Side-chain changes in a minibinder for 3-dehydroquinate dehydratase

The target is a bacterial 3-dehydroquinate dehydratase: MRILVLHGPNLNLLGRREPELYGLVDLATIDAMLQRAGQRLGIAVDCVQSNHEGQLIDAIQSAIGRCDGIVINPGGLSHSSVSLRDALAAGPPALEVHLSNIHAREPFRQRSLTAGACLGGVYGLGAAGYVLALEGLVARLRDAGKA

The starting design is a 92-residue minibinder: SAFEEIFKLVGEILYGNLSFDEMIERTEKILEILEKMGEEEFLQRQIRLLRKIIKLMKKNPGSERVRKIVLESMLFLKLMVEQFYEEQKAKQ

A model of the two together, with the target as the first chain:
Amino acid sequence: MRILVLHGPNLNLLGRREPELYGLVDLATIDAMLQRAGQRLGIAVDCVQSNHEGQLIDAIQSAIGRCDGIVINPGGLSHSSVSLRDALAAGPPALEVHLSNIHAREPFRQRSLTAGACLGGVYGLGAAGYVLALEGLVARLRDAGKA
Amino acid sequence: SAFEEIFKLVGEILYGNLSFDEMIERTEKILEILEKMGEEEFLQRQIRLLRKIIKLMKKNPGSERVRKIVLESMLFLKLMVEQFYEEQKAKQ
Repeated sequence: MRILVLHGPNLNLLGRREPELYGLVDLATIDAMLQRAGQRLGIAVDCVQSNHEGQLIDAIQSAIGRCDGIVINPGGLSHSSVSLRDALAAGPPALEVHLSNIHAREPFRQRSLTAGACLGGVYGLGAAGYVLALEGLVARLRDAGKA
Repeated sequence: SAFEEIFKLVGEILYGNLSFDEMIERTEKILEILEKMGEEEFLQRQIRLLRKIIKLMKKNPGSERVRKIVLESMLFLKLMVEQFYEEQKAKQ
């Protein structure tokens, strides 16, 4: 089993700037923990970050037939990108992650255009949401394979 | 065991409605336990995270925004230590 983890725009700033805005856990630590969780689960995990919508779309397309699932934090693209939504709808089964509770933020962040193309999502749990989403996706995919 | 003490301390931070001073005390105890476990890169990442948590709390006494950041970071640490614990059990 192979899972692609995608980090959208600005997520390379996690843990590296103002803690009240970006938190304390950096992206390198998140990726290392996802790789370690993958080893424990007996799966391969690929992690990619991009500030470019087109690169995220290309990564999703390249995952078709290659990866069994996607965990994506689309960043701000959740709220504005129909193109990313369409790519996710065409790609492997996906779970969406947001570090914050997007429903407690600005009104324009309270709607996710990408959520409808995903199996579900995790938000408001900080960096832990990535690991929880990975575990949940793997469990869902393994259970679906039994059915 | 050392893991049981970490989980107890993390639980007190996450669920105990502690003051920042009480949270710092428990975080420092967790840090001391992790420092004695070894030099593995996984442990060093947790140690660096705990030092950031302590520094942030000391700089911002009483901040509810910082409390939220600390609790989210502590949840992350709990999951990482749980994974590490399960890995050590599987090797035995």

Nothing here is measured in the laboratory; every structure and every outcome is a computational prediction.

The first trial changes Arg65 to Tyr, Ser73 to Gly and Phe76 to Met, all in the binder's fourth helix, and predicted affinity falls far below that of the starting design, which remains the reference. Tyr65 adds a hydrogen bond to the backbone of target Glu20, but Gly73 gives up a faint contact with target Leu24. Met76 keeps the ring's contacts with target Val25, Met33, Ala127 and Ala128 while losing Thr29. A flexible chain may fill this largely nonpolar patch less well, and glycine may loosen the helix, though the effects cannot be separated.

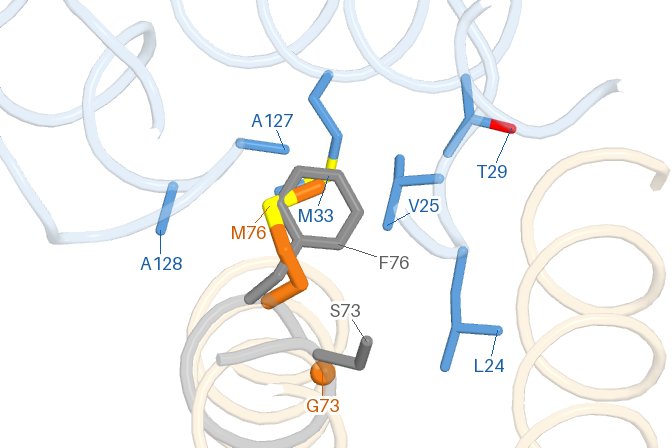
Phe76 to Met and Ser73 to Gly near target Leu24, Val25, Thr29 and Met33, with old side chains gray, new ones orange and target residues blue. The close-ups each come from a single predicted structure, whose polar contacts are dashed; a bond that most other predictions lack is treated as absent in the text.

Changing Ile53 to Arg, in the third helix, is predicted to be deleterious. Both side chains rest against target Leu24, but binder Lys52 loses its hydrogen bond to that residue's backbone, and binder Glu40 its salt bridge with target Arg36. An exposed leucine probably favors a nonpolar partner over a charged one.

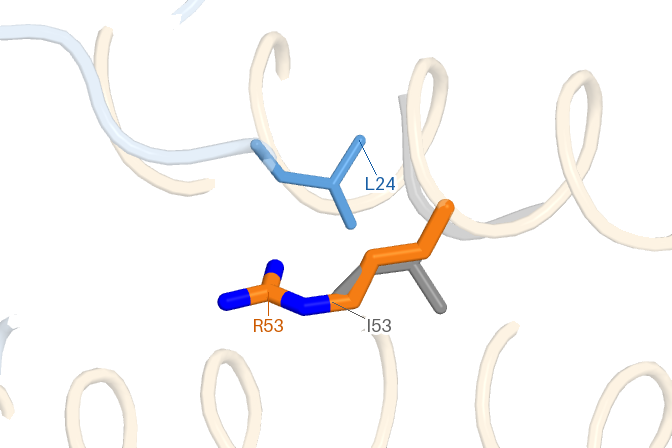
Ile53 to Arg beside target Leu24.

With Phe42 to Leu, also in the third helix, the modelled interaction gets stronger, and this design becomes the reference. The ring lay against target Arg36, whereas leucine reaches the nonpolar side chain of target Met33. Binder Arg45 also gains a salt bridge with target Asp26. The smaller residue may let the helix settle more comfortably.

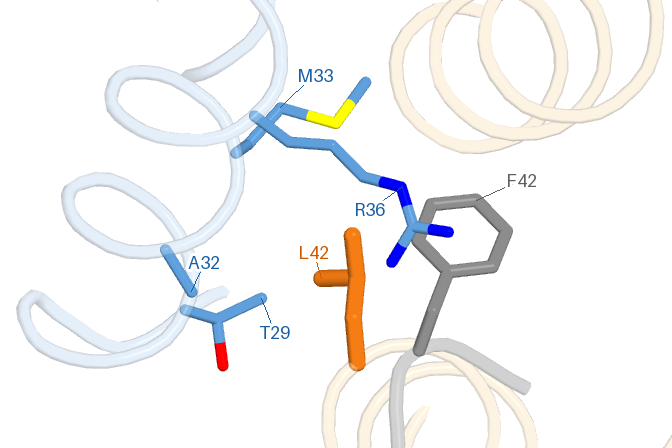
Phe42 to Leu among target Thr29, Ala32, Met33 and Arg36.

The next trial pairs Phe7 to Leu, in the first helix, with Glu40 to Asp, in a loop. It scores above the reference, and both changes are kept. Position 7 has no lasting contact with the target in either form. Asp40 retains the salt bridge to target Arg36, and binder Gln83 gains hydrogen bonds to that residue's backbone and to target Arg40. The shorter acid may draw this region closer, but an indirect effect of Leu7 is also possible.

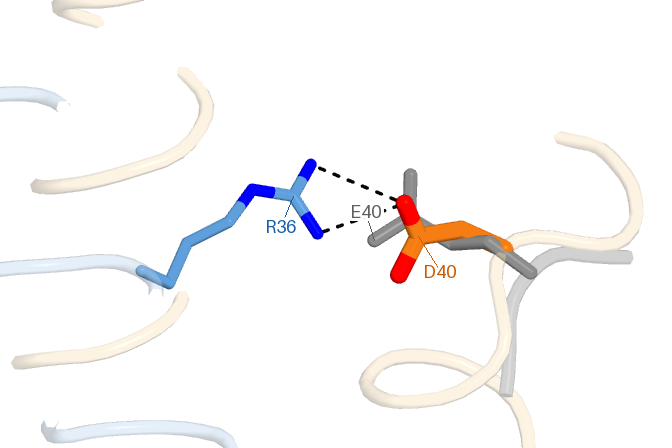
Glu40 to Asp beside target Arg36.

Returning Leu42 to Phe greatly decreases predicted affinity. In this background both residues touch target Met33 and Arg36, so the contacts do not explain the drop. The comparison now favors leucine in both directions, which suggests that the site suits its size and shape.

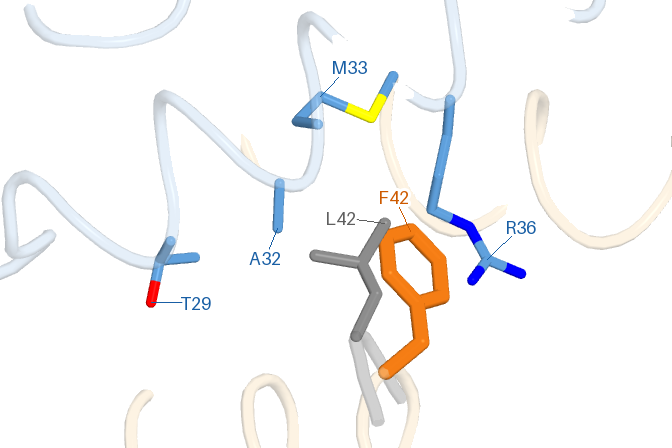
Leu42 to Phe among target Thr29, Ala32, Met33 and Arg36.

Glu86 to Gln, in the fourth helix, is predicted to be neutral and is not kept. The glutamate only grazes target Arg40, while the amide lies against it and forms a hydrogen bond. A bond at the edge of an interface may simply replace one to water.

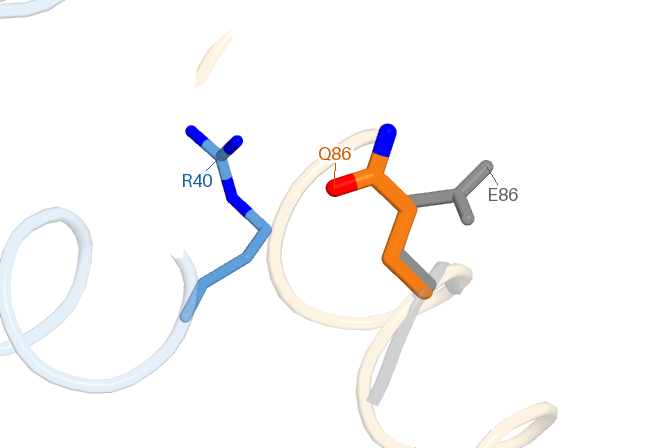
Glu86 to Gln beside target Arg40.

A design combining Arg45 to His with Phe76 to Leu is predicted to bind worse. Histidine, in the third helix, still touches target Thr29 but loses the salt bridge to Asp26 and the contact with Ala28. Leu76 stays in the nonpolar patch, trading target Thr29 for Ala128. Either the lost charge pair or the missing ring could be responsible.

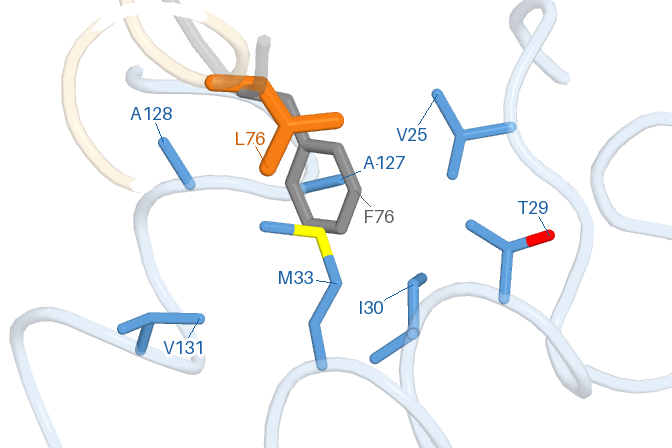
Phe76 to Leu among target Val25, Thr29, Met33, Ala127 and Ala128.

When Asp40 changes to Gln, the modelled interaction gets weaker. The salt bridge to target Arg36 becomes a hydrogen bond from a neutral amide, and binder Gln83 loses its bond to target Arg40. Since Glu and Asp both form the bridge, negative charge appears to be what this loop position contributes.

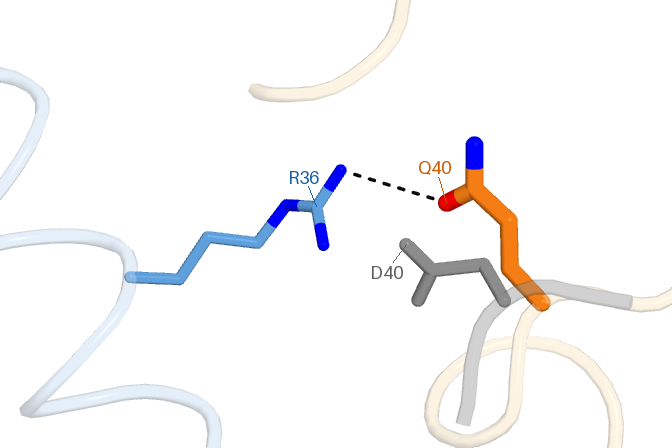
Asp40 to Gln beside target Arg36.

Arg45 to Tyr scores below the reference. Tyrosine makes hydrogen bonds to the target backbone at Leu24 and Asp26 and lies against Val25 and Thr29. It cannot form the salt bridge with Asp26, however, and binder Leu49 loses contact with target Val25. Together with the histidine variant, this suggests that a long, positive side chain suits the position better than a ring.

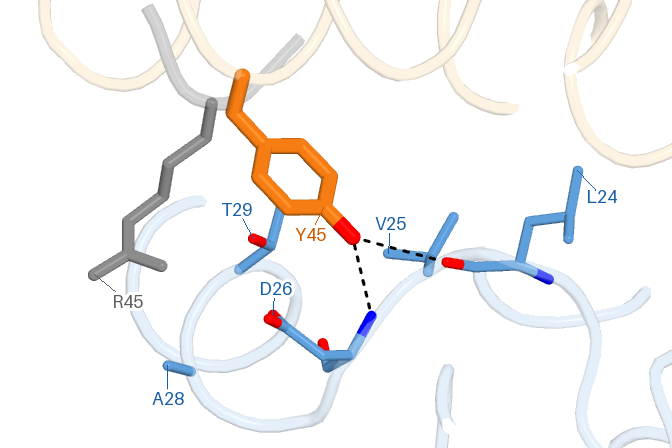
Arg45 to Tyr near target Leu24, Val25, Asp26 and Thr29.

Making Gln83 to Val and Phe84 to Thr together, in the fourth helix, decreases predicted affinity. Valine keeps the contacts with target Met33, Arg36 and Arg40 and adds Ala37, but its side chain cannot make glutamine's hydrogen bonds. Thr84 replaces the ring's contact with target Arg36 by a hydrogen bond. Lost polar bonding at 83 and lost bulk at 84 are both plausible causes.

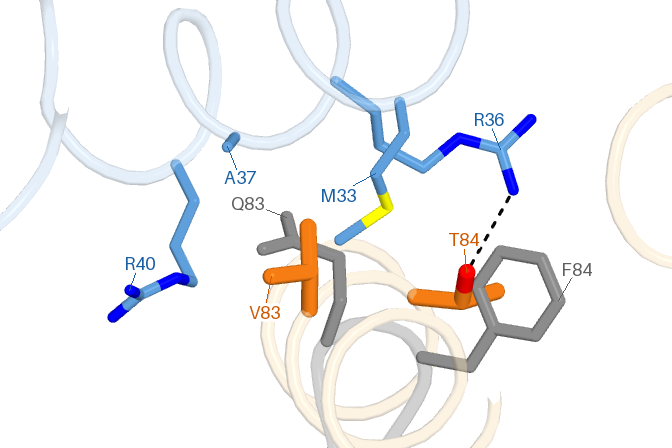
Gln83 to Val and Phe84 to Thr near target Met33, Arg36, Ala37 and Arg40.

With Leu49 to Met and Phe76 to Asp, the design is predicted to bind far worse. No reliable placement on the target emerges, so the new contacts cannot be described. In the reference, Leu49 in the third helix covers target Leu24 and Val25, and Phe76 fills the adjoining patch. Burying a carboxylate among nonpolar groups is costly, which makes Asp76 the likelier cause, though it is not tested alone.

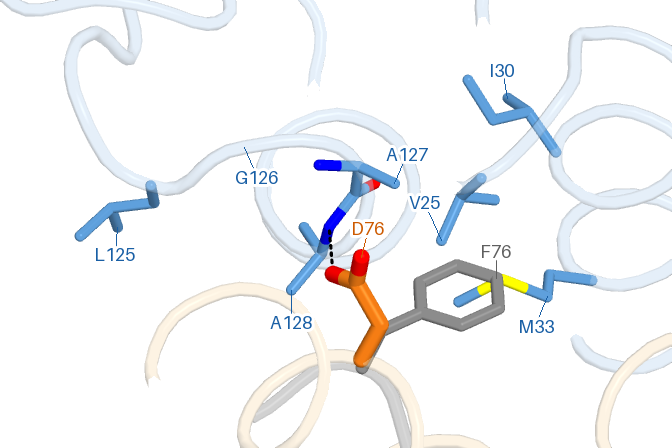
Phe76 to Asp with target Val25, Ile30, Met33, Ala127 and Ala128.

Arg45 to His, Leu56 to Met and Gln83 to Thr are predicted to be deleterious in combination. His45 forms a hydrogen bond with target Thr29 but again lacks the bridge to Asp26. Met56, in the third helix, only brushes target Leu24, where leucine sat firmly. Thr83 keeps a hydrogen bond to target Arg40 but loses the one to the Arg36 backbone. Each gives something up, and none can be singled out.

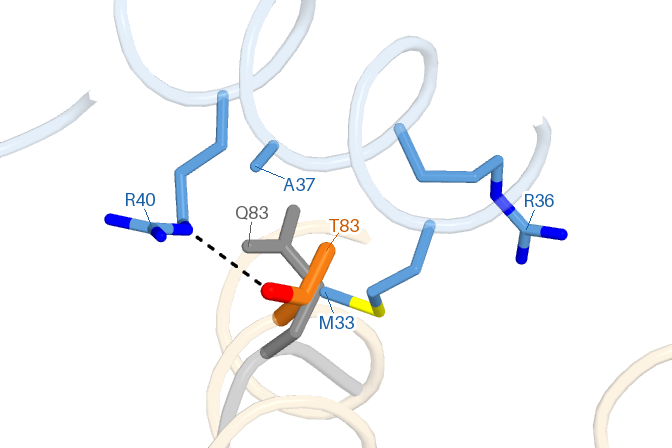
Gln83 to Thr near target Met33, Arg36, Ala37 and Arg40.

Gln83 to Glu leaves predicted affinity about the same, and the reference stands. Glutamate gains a salt bridge with target Arg40, but loses the hydrogen bond to the Arg36 backbone and sits near the like charge of target Glu135. These effects may roughly cancel.

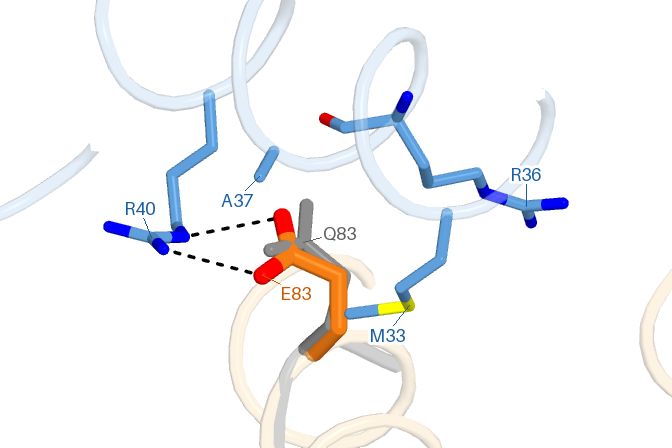
Gln83 to Glu near target Met33, Arg36, Ala37 and Arg40.

Changing Arg65 to Glu scores level with the reference and is set aside. Arginine lies against target Glu20, whereas glutamate hardly reaches it. That a charge reversal matters so little suggests a peripheral contact, with room for the side chain to turn toward water.

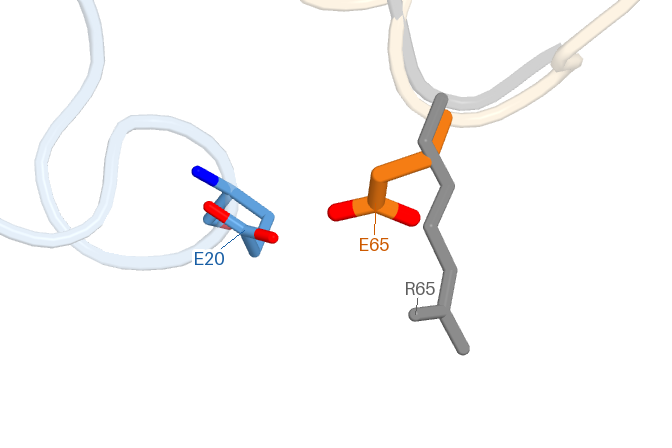
Arg65 to Glu beside target Glu20.

For Gln46 to Ala, in the third helix, predicted affinity increases, and the change is carried forward. Glutamine only skims target Thr29, and alanine makes no persistent contact. The gains lie nearby: binder Arg45 forms a hydrogen bond to target Thr29, and binder Lys52 bonds to the backbone of target Gly15 and Leu24. Although a few fourth-helix contacts are lost, trimming this side chain may let its neighbors sit better, and alanine also favors a helix.

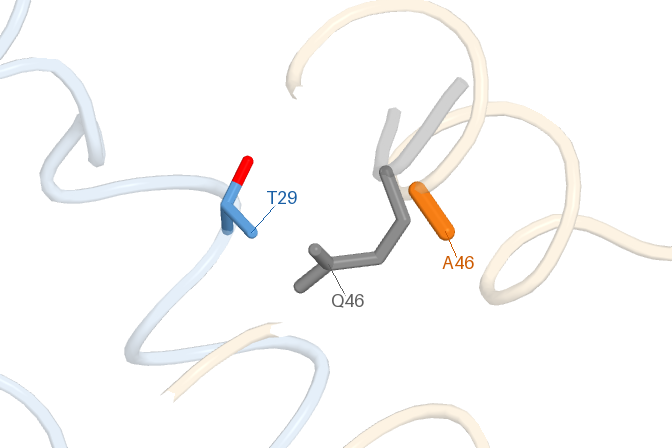
Gln46 to Ala beside target Thr29.

Met80 to Gln together with Glu87 to Lys, both in the fourth helix, makes the modelled interaction much weaker. Position 80 moves from target Thr29 to Met33, bringing a polar amide against a nonpolar side chain. Lys87 turns a salt bridge with target Arg36 into a meeting of like charges, and binder Gln83 loses its hydrogen bonds to the target. Repulsion is a likely contributor, but Gln80 may share the cost.

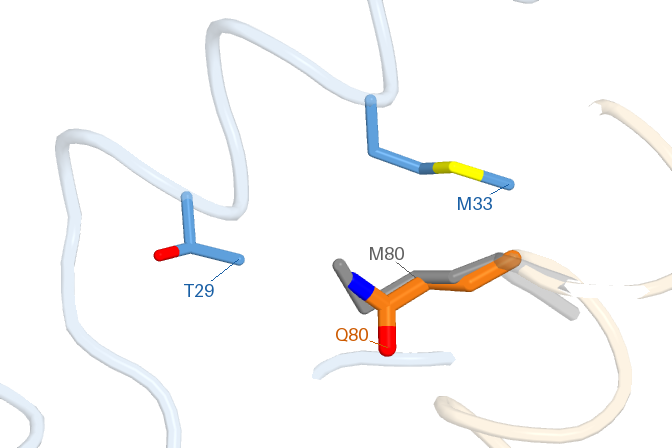
Met80 to Gln near target Thr29 and Met33.

A trial of Leu49 to Phe, Arg65 to Lys and Ser73 to Ala is predicted to be neutral, and the reference is retained. Phe49 holds target Val25 but releases Leu24, as does Ala73. Lys65 still touches target Glu20, without the salt bridge that arginine makes in this reference. New contacts from binder Leu42, Phe76 and Leu79, with target Ala32, Thr29 and Leu132 respectively, may compensate.

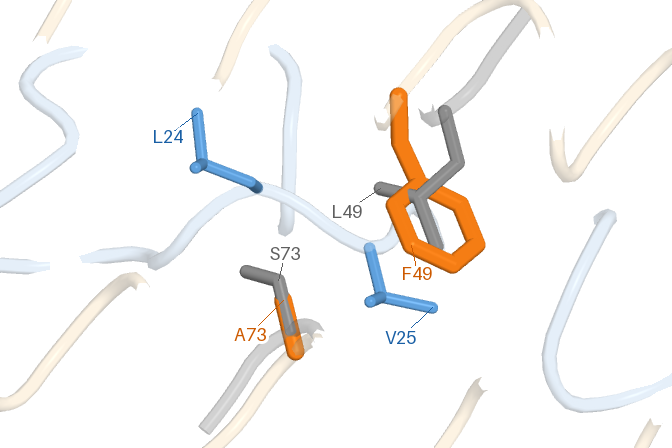
Leu49 to Phe and Ser73 to Ala near target Leu24 and Val25.

Glu39 to Asp in the loop, with Glu86 to Ala and Glu88 in place of Gln88 in the fourth helix, is predicted to be beneficial, and all three changes are kept. Positions 39 and 88 have no regular contact with the target, and position 86 only grazes target Arg40 before and after. Binder Leu42, Phe76 and Leu79 gain the same contacts as in the preceding, neutral trial, so the contacts do not account for the improvement.

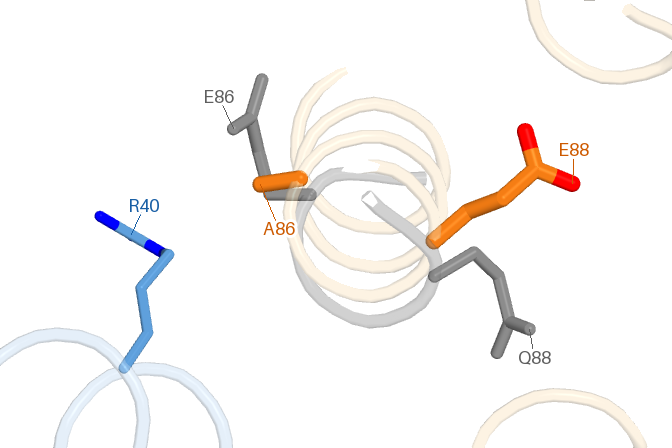
Glu86 to Ala and Gln88 to Glu, shown with target Arg40.

This design is the best overall, with a confidently modelled interface and a predicted affinity far above that of the start. It carries Leu7, Asp39, Asp40, Leu42, Ala46, Ala86 and Glu88.

Its sequence is: SAFEEILKLVGEILYGNLSFDEMIERTEKILEILEKMGDDELLQRAIRLLRKIIKLMKKNPGSERVRKIVLESMLFLKLMVEQFYAEEKAKQ

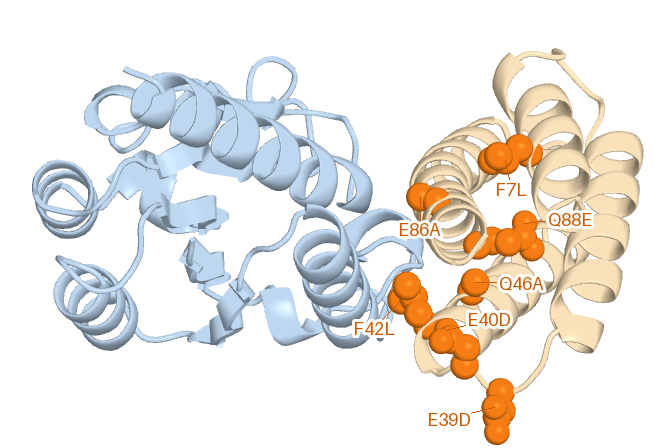
The whole final complex, with the target pale blue, the binder pale orange and side chains that differ from the start as orange spheres.

The predictions favor a binder that lays nonpolar side chains from its third and fourth helices across this target. Binder Leu49, Ile53, Leu56 and Ile69 surround target Leu24, where arginine at 53 is unfavorable. Binder Phe76 spans target Val25, Thr29, Ile30, Met33 and Ala127, flanked by Leu75, Leu79 and Met80. Every design replacing that ring scores lower, although each has other changes too. Leucine is preferred to phenylalanine at binder position 42, and alanine to glutamine at 46.

Around this core, the predictions favor complementary charge: an acid at binder position 40, and probably at 87, for target Arg36, and Arg45 for target Asp26. Binder position 83 appears to suit a long polar residue, Gln or Glu, that reaches target Arg40, while 65 and 86 are more tolerant. The models argue against placing charge in the nonpolar patch, setting a positive residue beside target Arg36, or trading the salt bridges at 40 and 45 for neutral hydrogen bonds.